# Side-chain requirements for a nanobody against an enterococcal DUF4828 protein

The site considered here, on a DUF4828 domain-containing protein from Enterococcus, poses a problem of mixed chemistry. Its β-strands expose aliphatic side chains and tyrosines among charges of both signs, so a binder must cover nonpolar surface without depriving the neighbouring polar groups of partners. All structures and verdicts on binding below come from computation, and none from experiment.

Target sequence: MRKKIIYVLFAFIATLAGNKVLQHKKKEATNRQLANYFGTWFFTDDMQKKHTLTITNAYDFSLDQQSLETMLVEATPEKLIVRDQYGFYLIVSSKEMTFYDESADTTYLLYK

Starting nanobody: QVQLVESGGGLVQVGGSLRLSCVVSGSDFSKSILGWYRQAPGKRREMVADIFTNGSTIYAGSVKGRFTISRDNAKKTSYLQMNNVKPEDTGVYYCRLLNWTAYWGQGTQVTVSS

Numbering is sequential along each chain and follows no antibody scheme. Mutations always belong to the nanobody, and each variant is compared with the baseline, the best design up to that point.

## 1. p.Asn99His/p.Thr101Val

This pair of CDR3 mutations is predicted to improve binding and becomes the baseline. Asn99 hydrogen-bonds to target Lys79; His99 keeps that interaction and adds a backbone hydrogen bond. Val101 packs against target Tyr100 as threonine does, but presents a methyl group in place of a hydroxyl. Either firmer anchoring or a less polar contact could account for the gain.

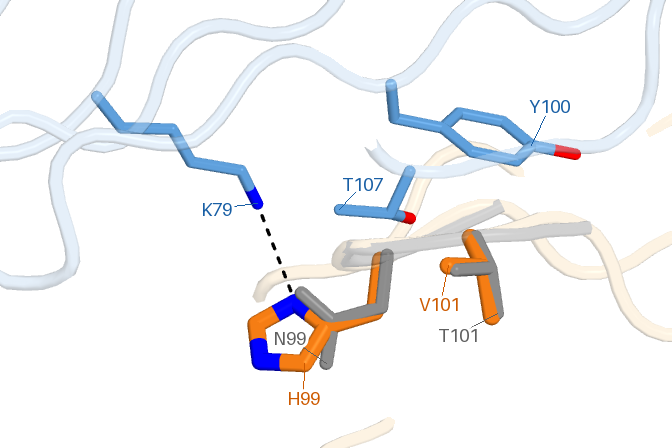
The p.Asn99His/p.Thr101Val mutations beside target Lys79, Tyr100 and Thr107, with old side chains gray, new ones orange and target residues blue. In every panel, a dashed line is a polar contact in that particular model; the text goes by what most predictions agree on, which may be fewer bonds.

## 2. p.Arg96Lys/p.Ala102Glu

The calculation strongly disfavors this variant, which has no reliable binding mode. In the baseline, CDR3 Arg96 forms a salt bridge with target Glu102, and the backbone of Ala102 hydrogen-bonds to target Tyr100. Lysine conserves the charge, whereas the new glutamate may crowd this region or be repelled by the target's own carboxylates.

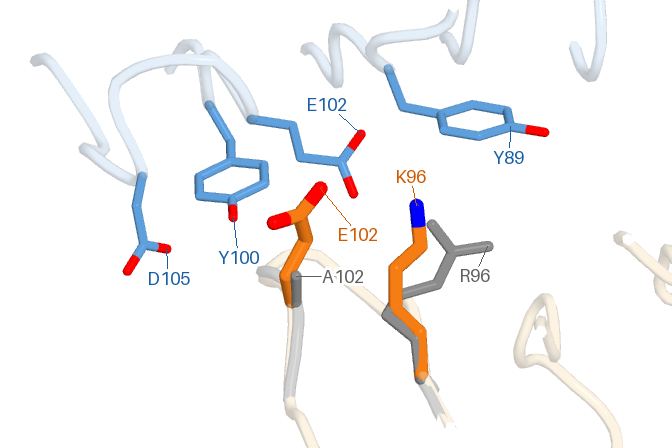
The p.Arg96Lys/p.Ala102Glu variant superposed on the baseline pose, near target Tyr100, Glu102 and Asp105.

## 3. p.Ile58Val/p.Ala102Ile

This variant is far inferior by the score and cannot be placed with confidence. Valine shortens CDR2 Ile58, which lies against target Met71 and Arg83, while isoleucine adds branched bulk at position 102. That bulk could disturb the backbone bond to target Tyr100, although the two effects cannot be separated.

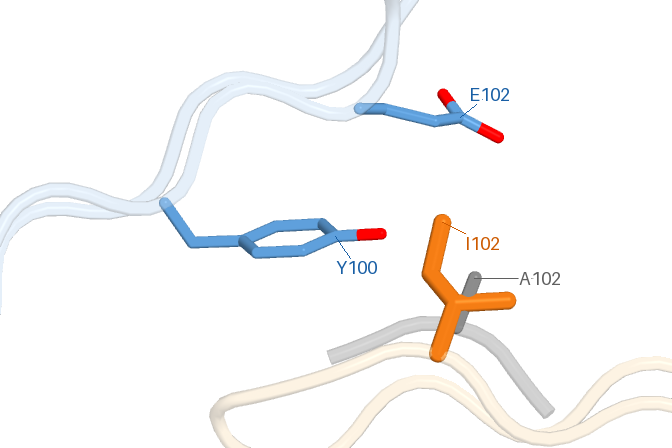
The p.Ala102Ile mutation with target Tyr100 and Glu102.

## 4. p.His99Tyr/p.Trp100Phe

With these CDR3 mutations the nanobody is predicted to bind more weakly. Tyr99 merely rests against target Lys79, giving up the hydrogen bonds of histidine. Trp100 spans target Lys79, Ile91 and Ser93, but the smaller phenylalanine misses Ile91, and nanobody Ile58 also loses target Met71. Both polar anchoring and nonpolar coverage appear to suffer.

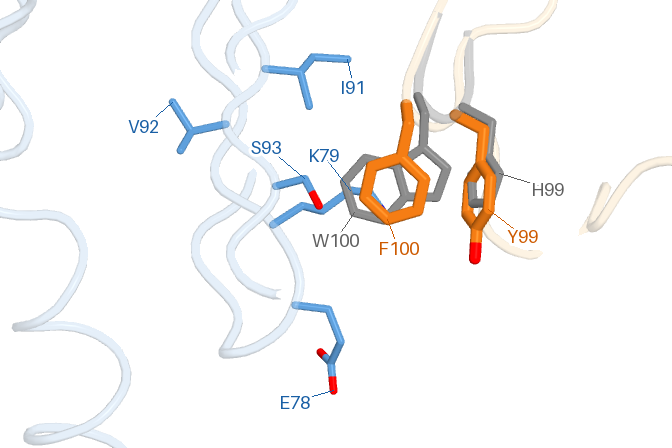
The p.His99Tyr/p.Trp100Phe mutations with target Lys79, Ile91 and Ser93.

## 5. p.Ile58Leu/p.Val101Trp

These mutations are predicted to impair binding. Leu58 retains target Arg83 but not Met71. Trp101 contacts target Tyr100 just as valine does, gaining no new partner, while the adjacent nanobody Trp100 loses target Ile91. The added indole may shift its neighbour.

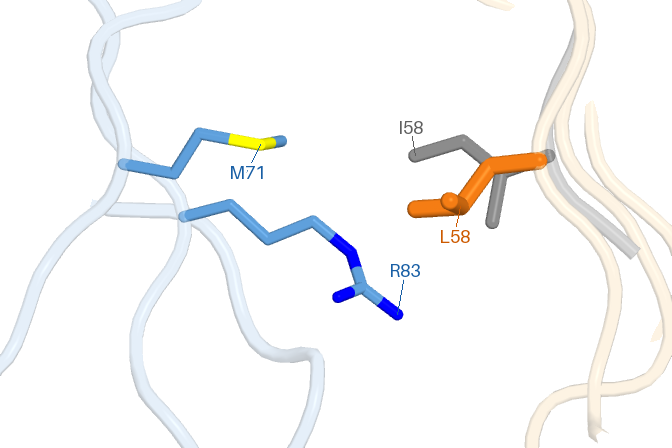
The p.Ile58Leu mutation with target Met71 and Arg83.

## 6. p.Phe52Tyr/p.Ser56Asn

The calculation favors this CDR2 variant, which becomes the baseline. Tyr52 preserves the phenylalanine's packing against target Met71, Val73 and Tyr89 and adds a hydrogen bond to Tyr89. Elsewhere, CDR1 Lys31 gains a backbone hydrogen bond to target Lys79, and Ile58 loses target Met71. Neither serine nor asparagine at position 56 makes a persistent contact, so the tyrosine hydroxyl is the likelier, though unisolated, cause.

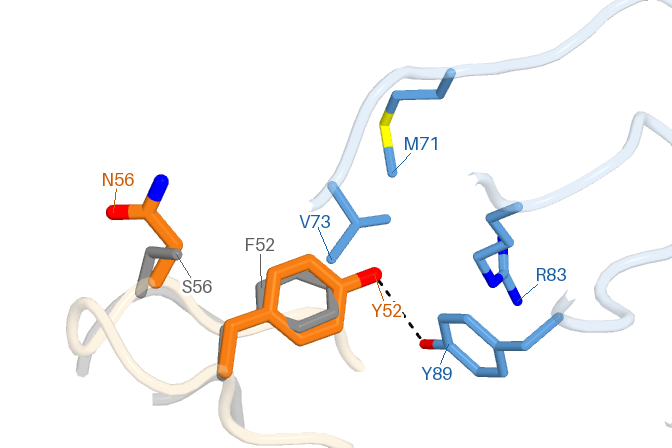
The p.Phe52Tyr/p.Ser56Asn mutations with target Met71, Val73, Arg83 and Tyr89.

## 7. p.Asp50Met/p.Tyr52Lys

Binding is predicted to be much weaker, and no dependable complex emerges. In the baseline, CDR2 Asp50 and Tyr52 both pack against and hydrogen-bond to target Tyr89. Methionine is a poor hydrogen-bond acceptor, and lysine replaces a ring with a positive charge near target Arg83, so the pair probably undermines this whole cluster.

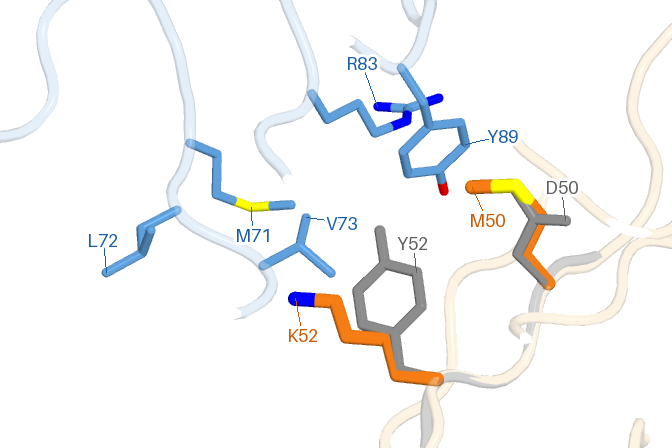
The p.Asp50Met/p.Tyr52Lys variant overlaid on the baseline pose, with target Val73, Arg83 and Tyr89.

## 8. p.Ile33Leu/p.Asp50Pro

This combination is markedly inferior by the score, and its orientation on the target is uncertain. CDR1 Ile33 ordinarily covers target Ile81 and Tyr89, and leucine offers the same volume in a different shape. Proline removes the carboxylate at position 50 and may also distort the strand that carries it.

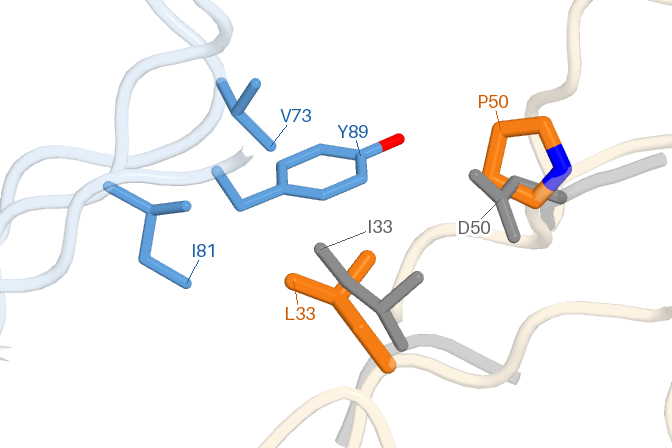
The p.Ile33Leu/p.Asp50Pro variant in the baseline pose, with target Val73, Ile81 and Tyr89.

## 9. p.Ile58Trp/p.Trp100Tyr

These mutations are predicted to impair binding severely. Trp58 keeps the contact with target Arg83, which nanobody Met47 now also reaches, but tyrosine at nanobody position 100 retains only target Lys79 and Ser93, losing Ile91. In addition, Tyr52 loses target Met71 and Leu98 loses target Tyr100. The extra packing at Arg83 seems a poor exchange for this thinner coverage.

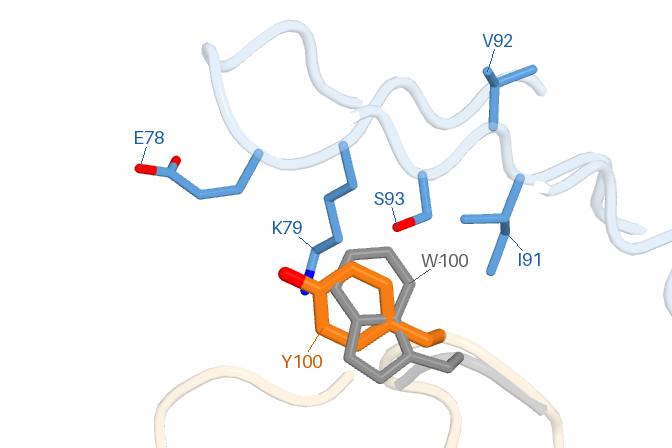
The p.Trp100Tyr mutation with target Lys79, Ile91 and Ser93.

## 10. p.Arg96Gly/p.Val101Phe

The variant is heavily disfavored by the calculation, which settles on no trustworthy arrangement. Glycine cannot make the salt bridge from position 96 to target Glu102 and may loosen the base of CDR3. Phenylalanine, meanwhile, enlarges a side chain that already reaches target Tyr100 as valine.

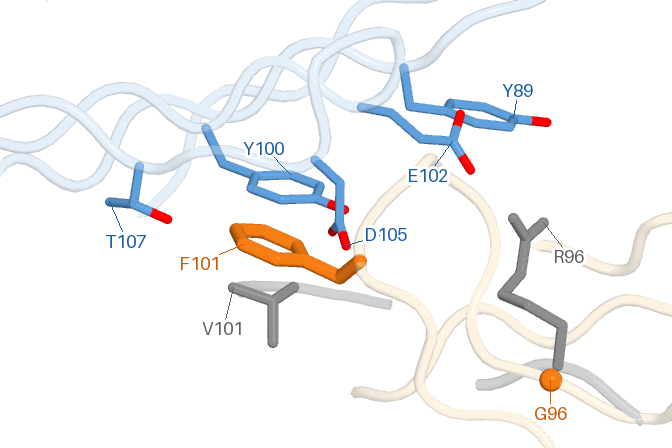
The p.Arg96Gly/p.Val101Phe variant superposed on the baseline pose, with target Tyr100, Glu102 and Thr107.

## 11. p.Gly55Leu/p.Arg96Lys

This variant is predicted to bind more tightly and is carried forward as the baseline. Lys96 maintains the salt bridge that arginine makes with target Glu102. CDR2 position 55 has no lasting target contact before or after, and Tyr52 loses target Met71, so the contacts do not explain the gain. Because lysine is tolerated here, the glutamate becomes the more probable liability in variant 2.

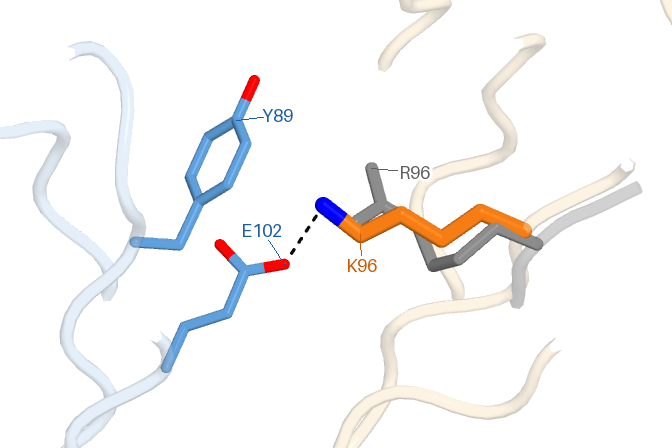
The p.Arg96Lys mutation with target Tyr89 and Glu102.

## 12. p.Asp50Gly/p.Tyr52Phe

By the score this pair is greatly inferior, with no well-defined complex. It removes both the carboxylate and the hydroxyl that hydrogen-bond to target Tyr89. Since Phe52 is compatible with the earlier baselines, the loss of Asp50 is probably the greater cost.

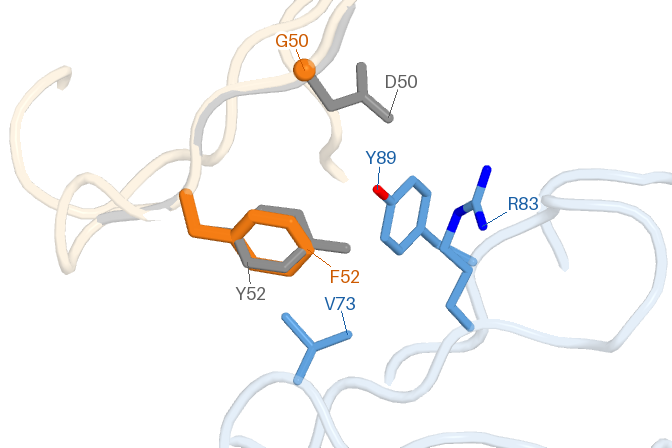
The p.Asp50Gly/p.Tyr52Phe variant overlaid on the baseline pose, with target Val73, Arg83 and Tyr89.

## 13. p.Tyr52Glu/p.Thr53Arg

The calculation disfavors these CDR2 mutations. Glu52 keeps the tyrosine's contacts with target Val73 and Tyr89, including the hydrogen bond, and adds a salt bridge to target Arg83. Arg53 pairs with target Glu74, which threonine only grazes. However, three established interactions disappear: the backbone bond from Lys31 to target Lys79, the packing of Ile33 against target Ile81, and the hydrogen bond from Asp50 to target Tyr89. The new ion pairs, which carry a desolvation cost, apparently do not compensate.

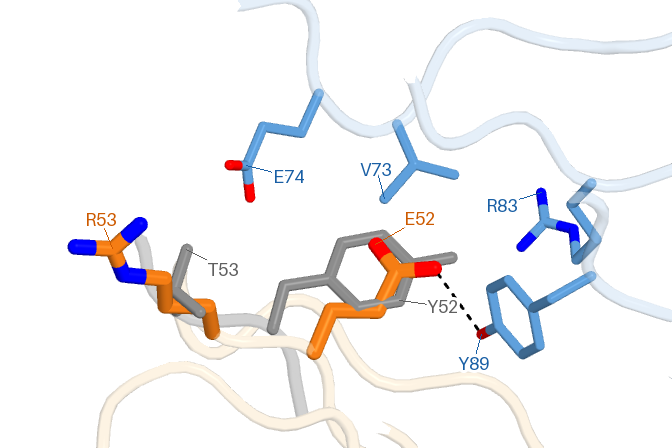
The p.Tyr52Glu/p.Thr53Arg mutations with target Val73, Glu74, Arg83 and Tyr89.

## 14. p.Ile33Asp/p.Asp50Asn

Much weaker binding is predicted, and the nanobody's placement is unresolved. Aspartate puts a charge where Ile33 covers target Ile81 and Tyr89, a likely penalty against nonpolar surface. Asparagine can still hydrogen-bond from position 50 but lacks the charge of aspartate.

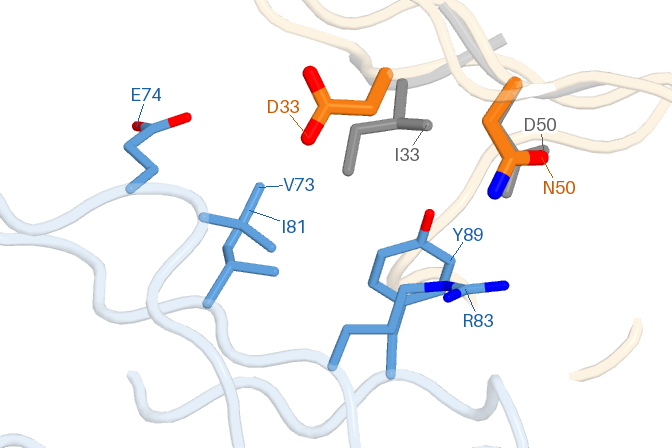
The p.Ile33Asp/p.Asp50Asn variant in the baseline pose, with target Ile81, Arg83 and Tyr89.

## 15. p.Tyr52Phe/p.Leu98Glu

This variant is strongly disfavored by the calculation and yields no credible docking. CDR3 Leu98 sits among target Tyr89, Ile91 and Tyr100, where a carboxylate would probably be poorly solvated and close to target Glu102. Phe52 additionally forfeits a hydrogen bond to target Tyr89, presumably the smaller loss.

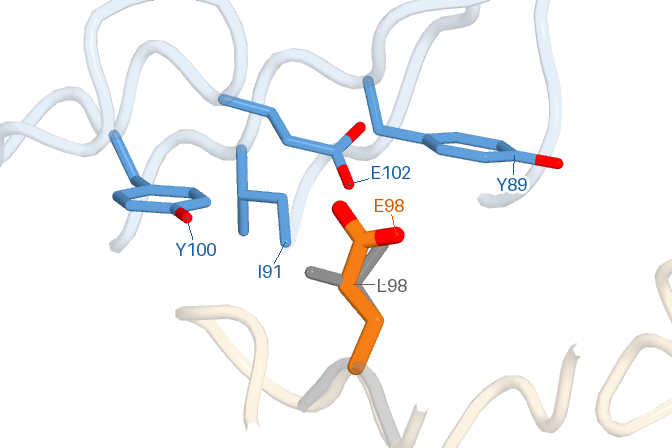
The p.Leu98Glu mutation, superposed on the baseline pose, with target Tyr89, Ile91, Tyr100 and Glu102.

## 16. p.Asp50Thr/p.Lys96Phe

The pair is predicted to impair binding greatly, leaving the geometry of the complex in doubt. Phenylalanine cannot form the salt bridge to target Glu102, and threonine may not reproduce the hydrogen bond of Asp50 to target Tyr89. Either loss could be responsible.

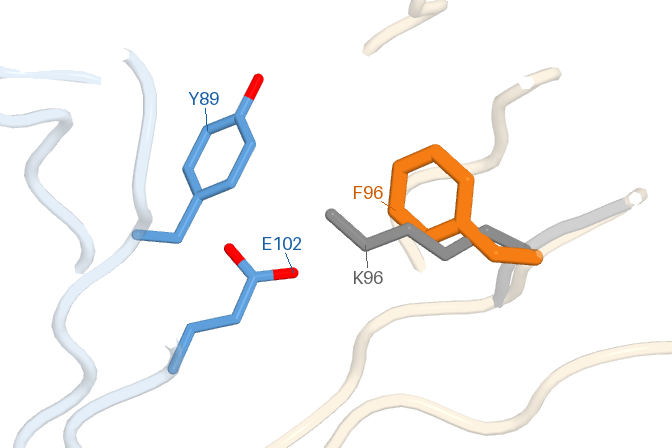
The p.Lys96Phe mutation, overlaid on the baseline pose, with target Tyr89 and Glu102.

## 17. p.Asp50Ile/p.Val101Thr

This variant is far inferior by the score, without a convincing bound structure. Thr101 restores a residue that packs against target Tyr100 in the starting design. Suspicion therefore falls mainly on Ile50, whose side chain cannot hydrogen-bond to target Tyr89.

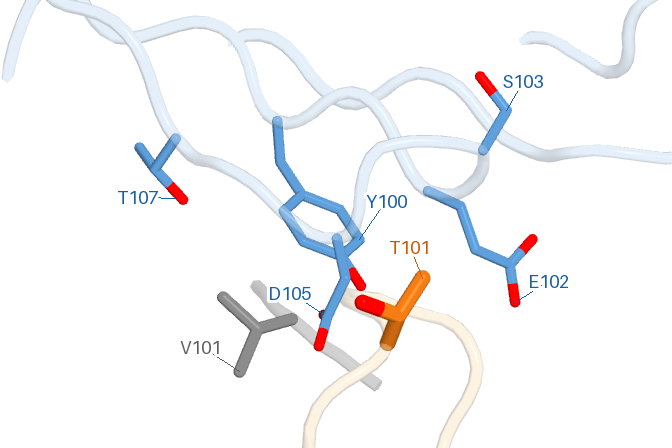
The p.Val101Thr mutation in the baseline pose, with target Tyr100, Glu102 and Thr107.

## 18. p.Leu98Tyr/p.Ala102Leu

The nanobody is predicted to bind far more weakly, and its position cannot be assigned reliably. Both mutations enlarge CDR3 residues that meet target Tyr100, Leu98 by packing and Ala102 through its backbone. Crowding is a plausible cause, consistent with the other enlargements of position 102.

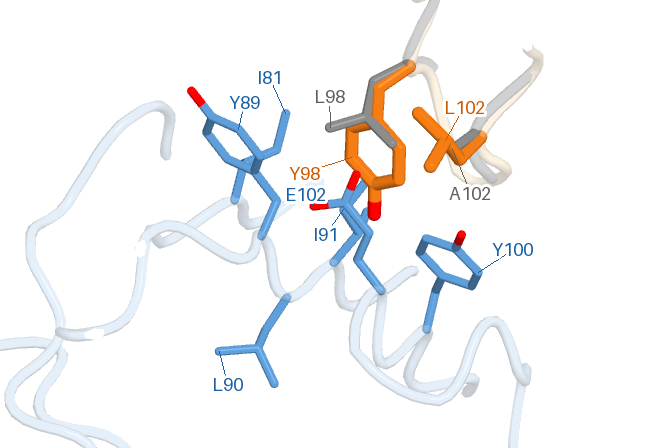
The p.Leu98Tyr/p.Ala102Leu variant superposed on the baseline pose, with target Tyr89, Ile91, Tyr100 and Glu102.

## 19. p.Asp50Asn/p.Trp100Tyr

The calculation disfavors this combination by a wide margin. Asn50 preserves the hydrogen bond to target Tyr89 but not the packing, and Ile33 also loses that ring. Tyrosine at nanobody position 100 again keeps target Lys79 and Ser93 while missing Ile91, and Leu98 loses target Tyr100. Retaining the hydrogen bond appears insufficient when the surrounding packing erodes.

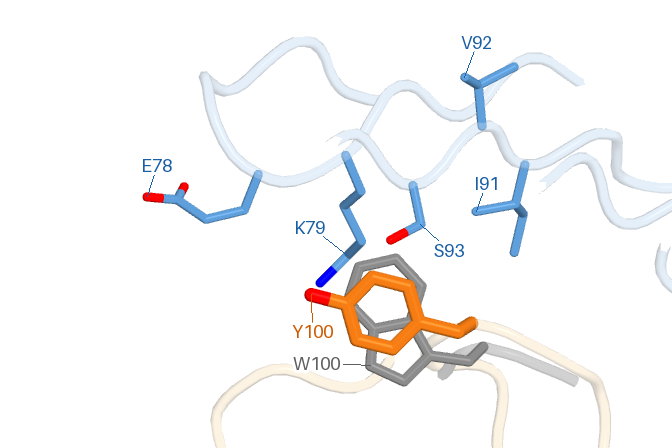
The p.Trp100Tyr mutation with target Lys79, Ile91 and Ser93.

## The resulting design and the demands of the site

The best design is variant 11, which carries p.Phe52Tyr/p.Gly55Leu/p.Ser56Asn/p.Arg96Lys/p.Asn99His/p.Thr101Val. It is far superior to the starting nanobody by the score, and its interface is predicted with confidence.

Final nanobody: QVQLVESGGGLVQVGGSLRLSCVVSGSDFSKSILGWYRQAPGKRREMVADIYTNLNTIYAGSVKGRFTISRDNAKKTSYLQMNNVKPEDTGVYYCKLLHWVAYWGQGTQVTVSS

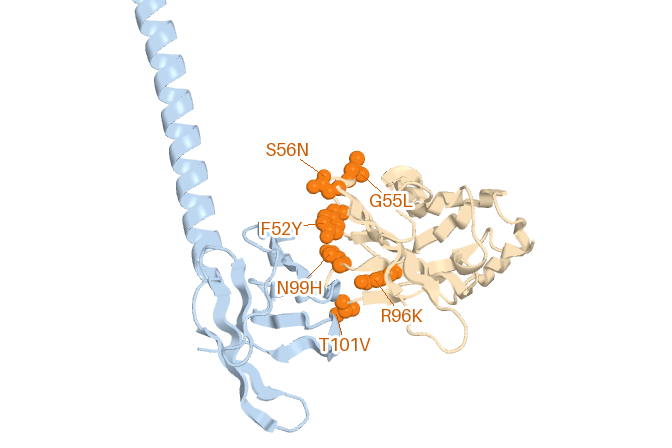
The whole final complex, with the target pale blue, the nanobody pale orange and side chains that differ from the start as orange spheres.

Because mutations are always paired, requirements at single positions remain inferences. The predictions favor a nanobody that surrounds target Tyr89 with both nonpolar and polar groups: aliphatic Ile33 and Leu98 for packing, and Asp50 and Tyr52 for packing and hydrogen bonds. Every variant that replaces Asp50 fares far worse.

Along CDR3, they favor a cation at position 96 opposite target Glu102, and a hydrogen-bonding residue such as histidine at 99 for target Lys79. Tryptophan is preferred at 100, where the smaller rings fail to reach target Ile91. Compact Val101 and Ala102 suit target Tyr100. At the periphery, Ile58 rests against target Arg83, contact with target Met71 appears dispensable, and positions 55 and 56 have no demonstrated role at the interface.

The calculations argue against acids at nanobody positions 33 and 98, added bulk at 98, 101 and 102, loss of the charge at 50 or 96, and new salt bridges gained at the expense of existing packing and hydrogen bonds.